# Nanobody design review: a lasso peptide biosynthesis PqqD family chaperone

The target is a lasso peptide biosynthesis PqqD family chaperone from Pseudonocardiaceae.

Target sequence: MTLRLAEHVSLTSTADGAVLLDERTSRFWQLNPTGYTVLRTLLDGGDHDQVVGLLQTSSDVDPSQISADIADVVDQLCAAQLVVRR

Starting nanobody, numbered sequentially along the chain: EVQLVESGGGLVQPGGSLRLSCAASGFTSSSPVMAWFRQAPGKEREGVSGIITSDGSTYYADSVKGRFTISSDNAKNTVYLQMNSLRPEDTAVYYCARGELEPISGYLYHAEWYWGKGTLVTVSS

Computed backbone of the complex, before any changes:
């Protein structure tokens, strides 16, 4: 799976994680720090298993729950037209 | 009552300047994002600029970069838009918007916008 930011979407790192702005619609979304790690890793060419590994080292959460959470975040970002799957 | 009150609109010649203000009242919590939008006749509303109130990070539409500056006074719950080097294509109703974060998941939140009533800016010679 290859992931890219949609056209006219910007991603800005902040103290509280990150803000995504869709410049076309001017709608805002916020990712918490963990969500930003997920998105940044996938945008940089990482895969699902690499993200699960990163989150497991900083969390007591079960790997299958982490995997489900990642899929949910990606699905929601795609549905909001913030990212594109390839 | 929740209110966003814009002011500062008016008629100005090309190359001129205006400063818009937006005062927020009646909200029970801090907004993470405040923004300005505009709508020209016959066009859809578009974003102009935004500010993340916690750290002051700003965003500008490409069409206004270098000419417009957003700022905030958090103690007064007020945001400003300084508009310089105005052009006829900047003519629009300008709306202040306040974003309220609503969780989508444990990692992602979206902003629902509360809108002001708008203030008209006309740039014409």
């Amino acid at each position: 799976m290859t992931l890219r930011l949609a056209e006219h979407v910007s991603l800005t790192s902040t103290a509280d994680g990150a803000v995504l702005l869709d410049e076309r619609t001017s709608r805002f979304w916020q990712l918490n720090p963990t969500g930003y790690t997920v998105l940044r890793t996938l945008l940089d060419g990482g895969d699902h298993d690499q993200v699960v590994g990163l989150l497991q080292t900083s969390s007591d959460v079960d790997p299958s729950q982490i995997s489900a959470d990642i899929a949910d975040v990606v699905d929601q970002l795609c549905a909001a037209q913030l990212v594109v799957r390839r | 009552e929740v209110q966003l009150v814009e002011s500062g609109g008016g008629l100005v010649q090309p190359g001129g300047s205006l400063r818009l203000s937006c005062a927020a009242s009646g909200f029970t919590s801090s907004s993470p994002v405040m923004a300005w939008f505009r709508q020209a006749p016959g066009k859809e509303r578009e974003g102009v600029s935004g500010i993340i109130t916690s750290d002051g990070s700003t965003y500008y539409a490409d069409s206004v970069k270098g000419r417009f500056t957003i700022s905030s006074d958090n103690a007064k719950n007020t945001v400003y838009l300084q508009m310089n080097s105005l052009r006829p294509e900047d003519t629009a109703v300008y709306y202040c918007a306040r974003g309220e974060l609503e969780p989508i998941s444990g990692y992602l939140y979206h902003a629902e916008w509360y809108w002001g009533k708008g203030t008209l800016v006309t740039v014409s010679s």

All structures and binding changes described here are computed predictions, not measurements.

## 1. G50S

Gly50, in the binder's CDR2, has no consistent contact with the target. The serine variant scores level with the parent, which is the starting design, and is not kept. Ser50 touches target Leu21 and hydrogen-bonds to target Ser26, while binder Tyr107 loses its packing against target Asn32. There appears to be room for a small side chain here, but no net reward.

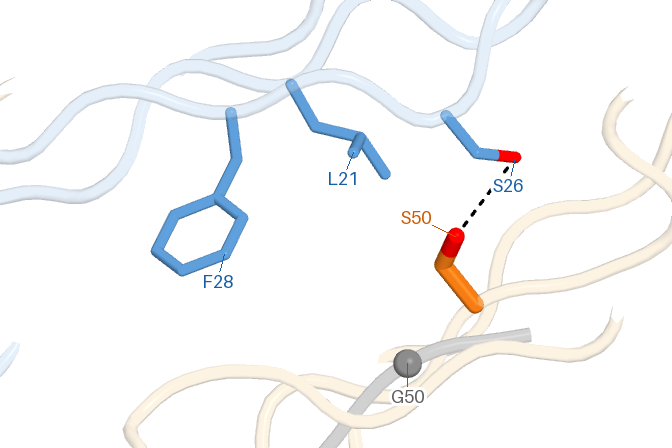
G50S beside target Leu21, Ser26 and Phe28, with the old side chain in gray, the new one in orange and target residues in blue. Only one of the repeated predictions is pictured each time, with dashes for its possible hydrogen bonds; a bond that most other predictions lack is treated as absent in the text.

## 2. S105F

Ser105, in CDR3, hydrogen-bonds to Gln76 on a target helix. Phenylalanine is predicted to diminish binding sharply, and the parent stays. The variant cannot be placed reliably, so its contacts are unknown. Losing the hydroxyl and adding a bulky ring beside the helix are both plausible costs.

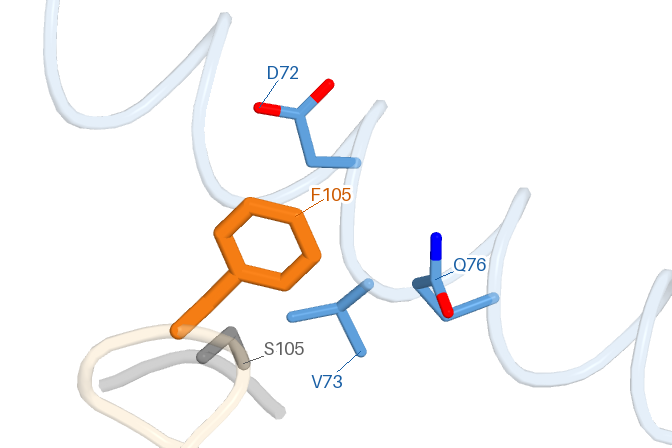
S105F with target Asp72, Val73 and Gln76.

## 3. Y59I

Tyr59, in CDR2, rests against Leu21 on a target strand. Its replacement by isoleucine is computed to be favorable, and this variant becomes the parent.

The binder shifts, and Ile59 nestles among target Ser10, Leu11, Thr12, Val19, Leu20, Leu21 and Phe28. The backbones of binder Gly47 and Tyr60 gain hydrogen bonds to target Glu23 and Ser10, respectively. In exchange, CDR3 loses some packing against the helices, and binder Glu46 approaches the like charge of target Glu23. A compact, branched hydrocarbon probably settles into this largely nonpolar strand surface more closely than a tyrosine ring can.

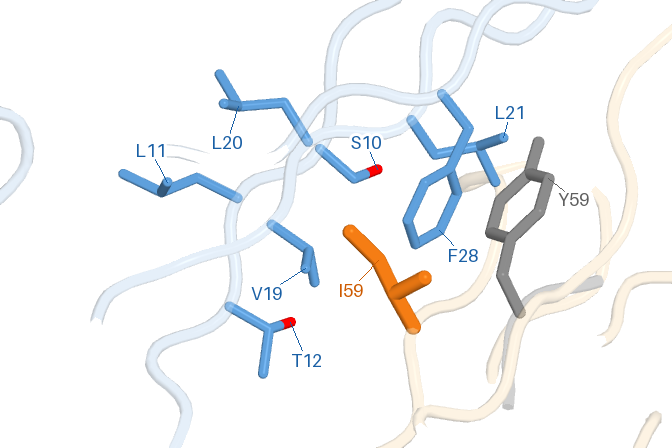
Y59I with target Ser10, Leu11, Thr12, Val19, Leu20, Leu21 and Phe28.

## 4. D55Y

In the new parent, CDR2 residue Asp55 lies against Ala15 in a target loop and hydrogen-bonds to its backbone. The tyrosine variant scores far below the parent and is dropped. Tyr55 instead touches and hydrogen-bonds to target Asp16. That contact seems a poor substitute for the backbone bond, which a short carboxylate is well suited to accept.

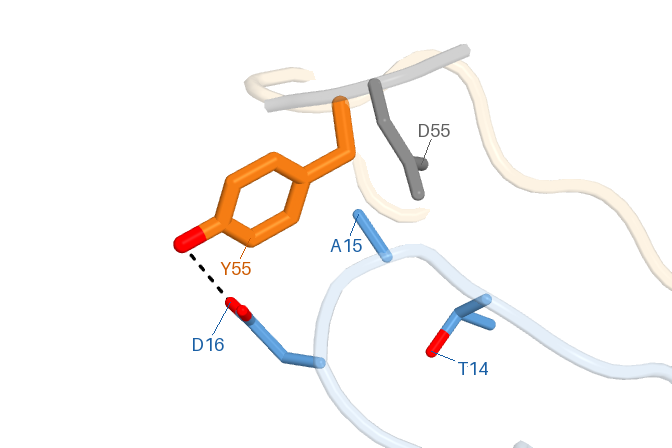
D55Y with target Thr14, Ala15 and Asp16.

## 5. S105I

This replacement puts isoleucine in place of binder Ser105, the hydrogen-bond partner of target Gln76. It is computed to be unfavorable and is not carried forward. Ile105 lies along target Asp72, Val73 and Gln76, and nearby CDR3 residues regain some helix contacts, but the hydrogen bond is gone. Together with the phenylalanine result, this suggests that a small polar residue suits this partly polar surface better than a hydrophobe does.

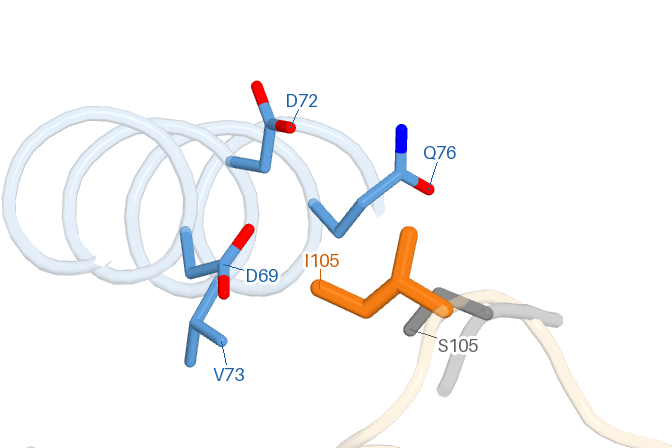
S105I with target Asp69, Asp72, Val73 and Gln76.

## 6. I59F

Binder Ile59 sits in the strand patch around target Val19, Leu21 and Phe28. With phenylalanine there, the variant scores below the parent, so isoleucine stays. Phe59 reaches only target Leu21, just as tyrosine did, and the backbone bond between binder Gly47 and target Glu23 disappears. The shared pattern points to the aromatic ring as the obstacle, more than to tyrosine's hydroxyl.

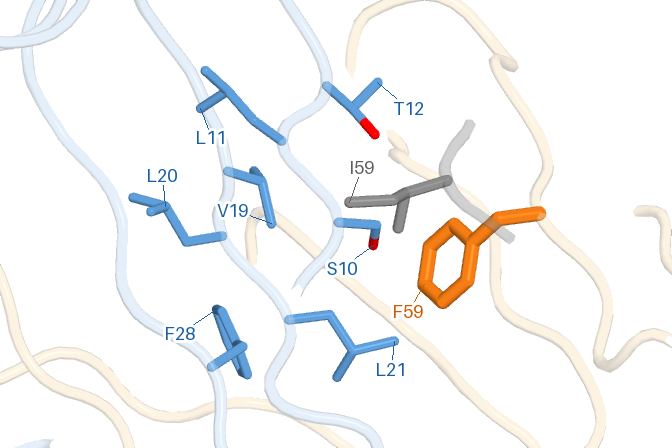
I59F with target Ser10, Leu11, Thr12, Val19, Leu20, Leu21 and Phe28.

## 7. D55V

Valine takes the place of binder Asp55, which is bonded to the backbone of target Ala15. A large loss of binding is predicted, and the parent is retained. Val55 finds no lasting contact, and the hydrogen bond from binder Ser63 to target Glu23 is also lost. Valine's side chain cannot hydrogen-bond, which probably leaves this end of CDR2 untethered.

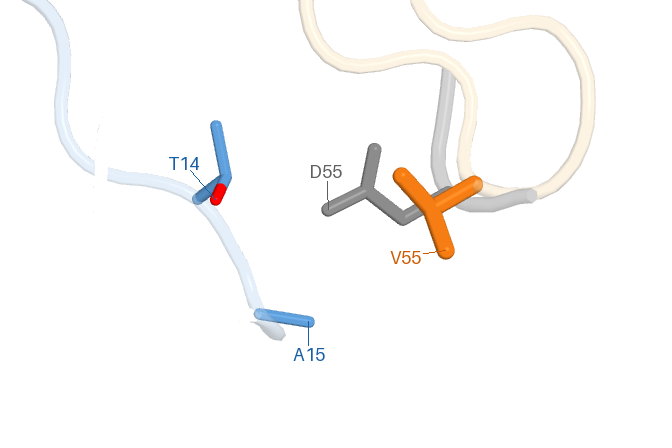
D55V with target Thr14 and Ala15.

## 8. V33Y

Val33, in CDR1, leans on the ring of target Phe28. Tyrosine here is computed to be strongly unfavorable and is set aside. Tyr33 touches and hydrogen-bonds to target Gln30 instead. Binder Ile52 also loses Phe28, and the bonds around target Glu23 rearrange. The larger residue likely disrupts a close nonpolar fit around Phe28 that a new polar bond cannot make up for.

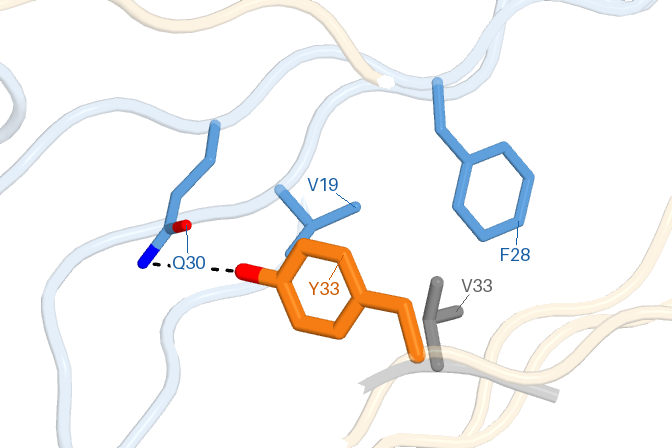
V33Y with target Val19, Phe28 and Gln30.

## 9. I59V

Valine shortens binder Ile59 by one carbon where it meets the target strands, including Leu11 and Leu20. The replacement is predicted to diminish binding, so the parent is unchanged. Val59 keeps most of the patch but no longer reaches those two leucines, and a new backbone bond from binder Thr58 to target Thr12 does not compensate. Branching alone seems insufficient without isoleucine's extra reach.

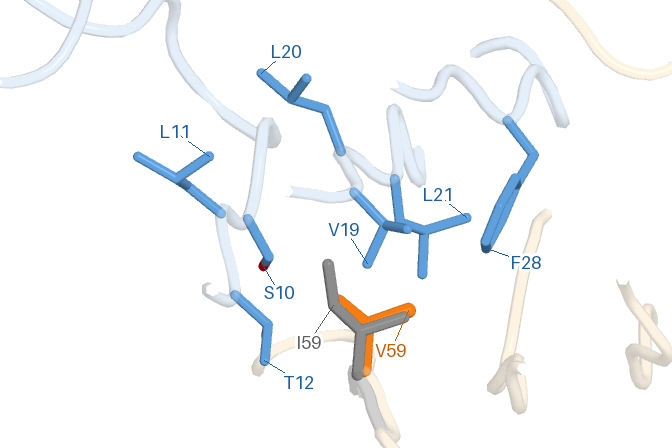
I59V with target Ser10, Leu11, Thr12, Val19, Leu20, Leu21 and Phe28.

## 10. D55S

Serine replaces binder Asp55 at its contact with target Ala15. The variant scores below the parent and is discarded, though the drop is smaller than with tyrosine or valine. Ser55 holds no stable contact, and binder Ser63 again loses its bond to target Glu23. A small polar residue may be less disruptive here, but none of these replacements reproduces aspartate's bond to the loop backbone.

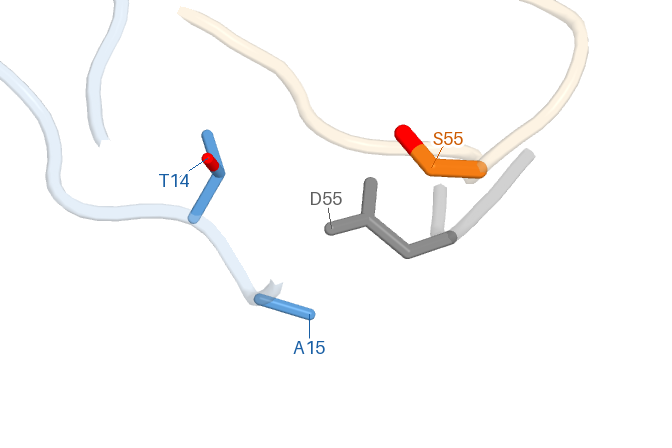
D55S with target Thr14 and Ala15.

## 11. L108I

Leu108, in CDR3, lies between Trp29 and Leu31 on a target strand and Gln76 on a target helix. Isoleucine is computed to be neutral, and leucine remains. Ile108 preserves those contacts and adds target Leu77. This hydrophobic site appears to accept either isomer, with no evident benefit from the added contact.

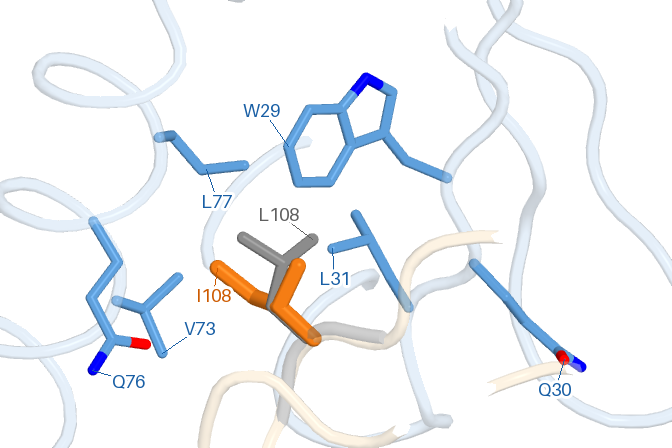
L108I with target Trp29, Gln30, Leu31, Val73, Gln76 and Leu77.

## 12. Y107L

Tyr107, in CDR3, contacts target Asn32, Thr34, Asp69 and Val73. Its side chain hydrogen-bonds to Asp69, and its backbone pairs with that of Asn32. Leucine is predicted to diminish binding and is not adopted. Leu107 keeps the backbone pairing and most of the packing, and adds target Gly35, but loses Asp69 entirely. The likely cost is having no side-chain hydrogen bond to the helix.

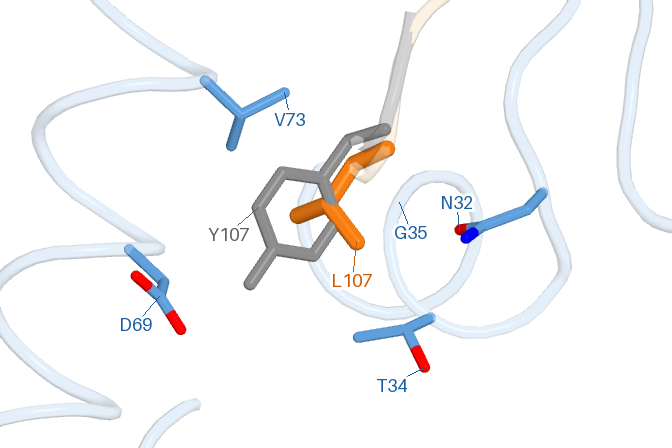
Y107L with target Asn32, Thr34, Gly35, Asp69 and Val73.

## 13. I52V

Ile52, in CDR2, touches target Val19 and Phe28. The valine variant scores above the parent and takes over as the new parent, now carrying Y59I/I52V. Val52 keeps Val19 and gives up Phe28, with no new contact to explain the gain. The shorter side chain may ease crowding on the strand surface, but that is conjecture.

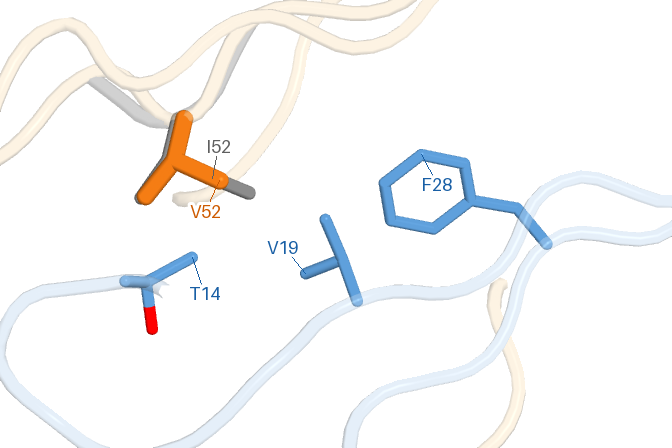
I52V with target Thr14, Val19 and Phe28.

## 14. Y107T

Threonine replaces binder Tyr107, which spans target Asn32, Thr34 and Val73 and bonds to target Asp69. Predicted binding is essentially unchanged, and the parent keeps tyrosine. Thr107 retains the backbone pairing and the contacts with Asn32 and Val73, loses Thr34 and Asp69, and hydrogen-bonds to target Gln76. That new bond may offset the losses in a way leucine could not, so a large ring seems dispensable.

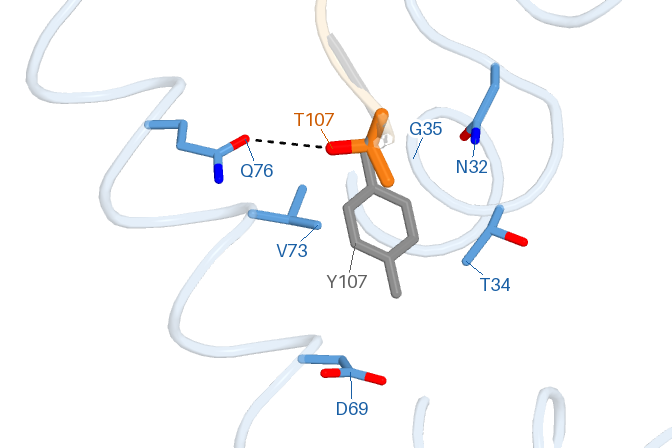
Y107T with target Asn32, Thr34, Gly35, Asp69, Val73 and Gln76.

## 15. H110F

His110, in CDR3, rests on target Trp29. The phenylalanine variant scores on a par with the parent and is not taken forward. Phe110 keeps Trp29 and also meets target Arg27. Either flat ring seems adequate against the tryptophan, with little apparent need for histidine's polar nitrogens.

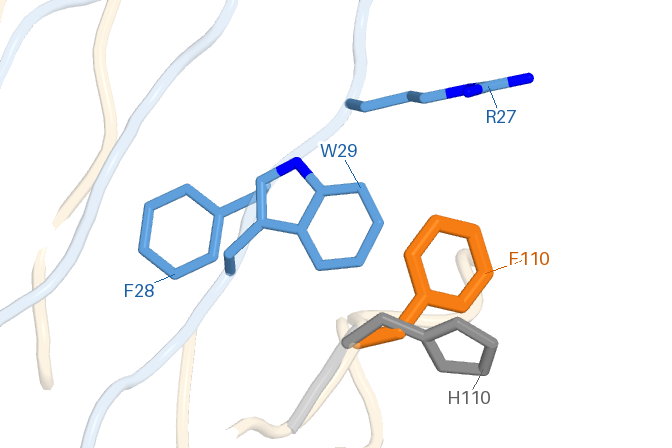
H110F with target Arg27, Phe28 and Trp29.

## 16. Y107R

Arginine is placed at binder position 107, where tyrosine bonds to target Asp69 and touches target Asn32, Thr34 and Val73. The replacement is computed to be unfavorable, so tyrosine stays. Arg107 forms a salt bridge with Asp69, keeps the backbone pairing and trades Thr34 for target Gly35. The cost of confining a flexible, charged side chain may outweigh the salt bridge. Across the variants here, an uncharged hydroxyl that bonds to the helix fits best.

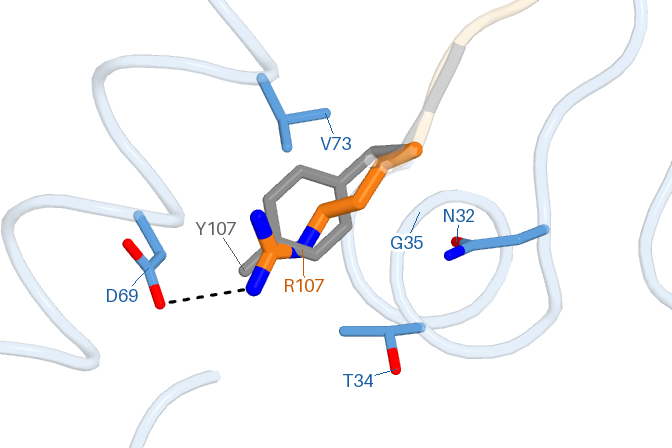
Y107R with target Asn32, Thr34, Gly35, Asp69 and Val73.

## 17. L101I

Leu101, in CDR3, lies against Gln30 on a target strand. Isoleucine scores below the parent, which is retained. Ile101 only grazes Gln30, and binder Val52 loses its contact with target Val19. Moving the branch closer to the backbone probably draws bulk away from the target, a change that matters more here than at binder position 108.

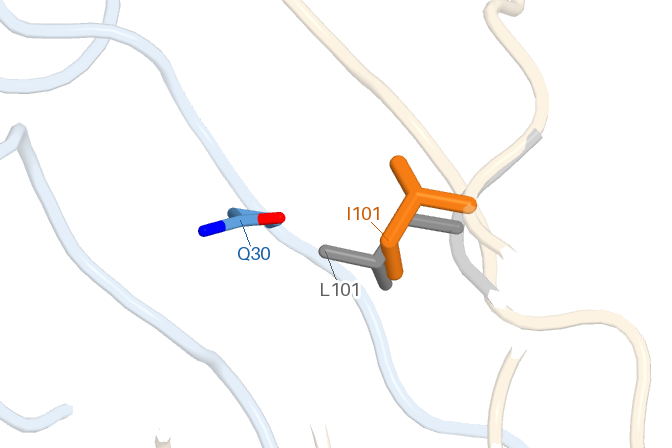
L101I with target Gln30.

## 18. T58A

Thr58, in CDR2, makes only glancing contact with target Thr12. Alanine is predicted to leave binding about where it was, and threonine is kept. Ala58 is similarly peripheral, although binder Val52 loses target Val19. The side chain at position 58 appears to contribute little. Because the Val19 contact is lost here without penalty, its loss alone probably does not explain the L101I result.

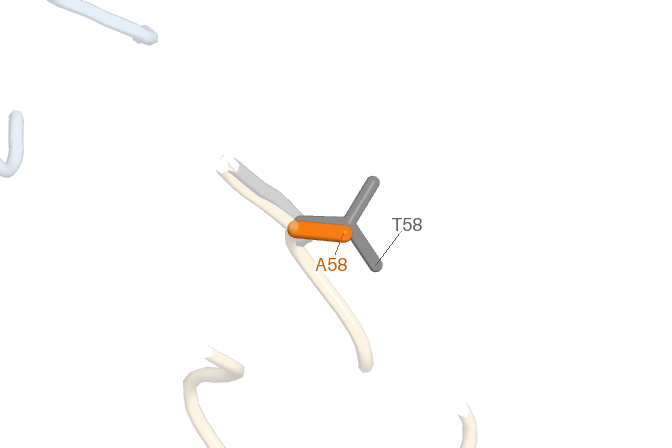
T58A, with no target residue near enough to be drawn.

## 19. I59N

In the current parent, binder Ile59 contacts target Ser10, Leu11, Thr12, Val19, Leu20 and Leu21. Asparagine is predicted to diminish binding greatly and is rejected. Asn59 hydrogen-bonds to Ser10 and the backbone of Val19, but its packing shrinks to Val19 and Leu21. Binder Tyr60 and Ser63 also lose their bonds to the target. Although similar in size to isoleucine, a polar amide seems unable to replace its hydrophobic fit.

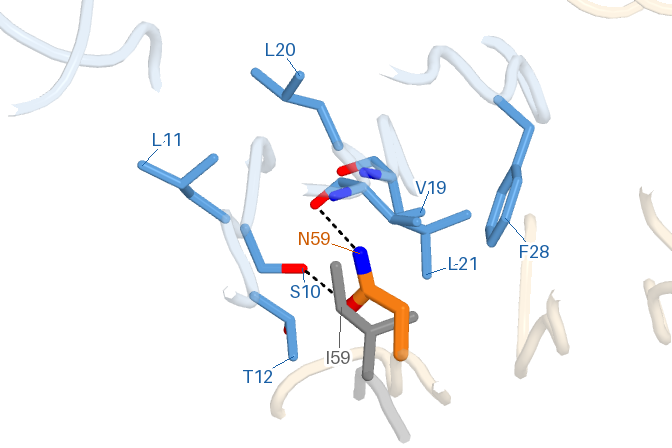
I59N with target Ser10, Leu11, Thr12, Val19, Leu20, Leu21 and Phe28.

## The resulting design

The best design overall is Y59I/I52V. It scores far above the starting nanobody, and its predicted interface carries moderate confidence.

Final sequence: EVQLVESGGGLVQPGGSLRLSCAASGFTSSSPVMAWFRQAPGKEREGVSGIVTSDGSTIYADSVKGRFTISSDNAKNTVYLQMNSLRPEDTAVYYCARGELEPISGYLYHAEWYWGKGTLVTVSS

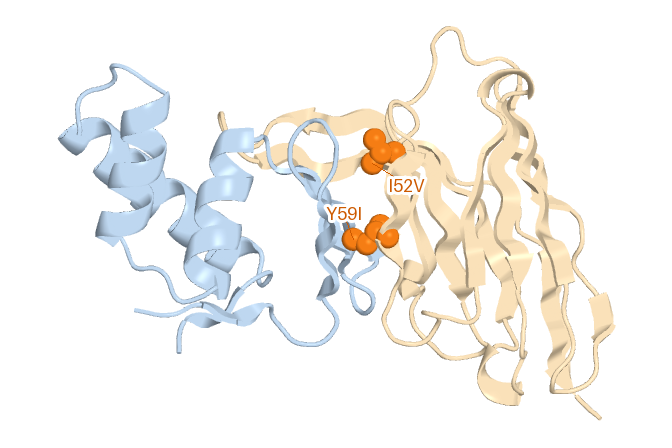
The final complex, with the target in pale blue, the binder in pale orange and the side chains that differ from the start as orange spheres.

## What the target wants from a binder

On the target strands around Val19 and Leu21, the predictions favor aliphatic side chains of closely matched size. Isoleucine is the best residue tried at binder position 59, where aromatic rings fit poorly, valine falls short and asparagine is very costly. Valine is preferred to isoleucine at binder position 52, and to tyrosine at position 33, beside target Phe28.

In the models, CDR3 pairs its backbone with the target's, joining binder Tyr107, Tyr109 and Ala111 to target Asn32, Gln30 and Phe28, respectively. Along this stretch, the predictions accept leucine or isoleucine at binder position 108 and histidine or phenylalanine at 110, both against target Trp29. They prefer leucine to isoleucine at binder position 101, against target Gln30.

At the polar sites, the predictions favor keeping binder Asp55 on the backbone of target Ala15 and binder Ser105 on target Gln76. Binder position 107 does best with tyrosine or threonine bonded to the helix, and less well with leucine or arginine. The replacements tried at binder positions 50 and 58 make little difference.

Above all, the predictions argue against bulky aromatics at binder positions 33, 55, 59 and 105, and against giving up the hydrogen bonds at 55 and 105. Added contacts, even a salt bridge, do not reliably improve computed binding to this target.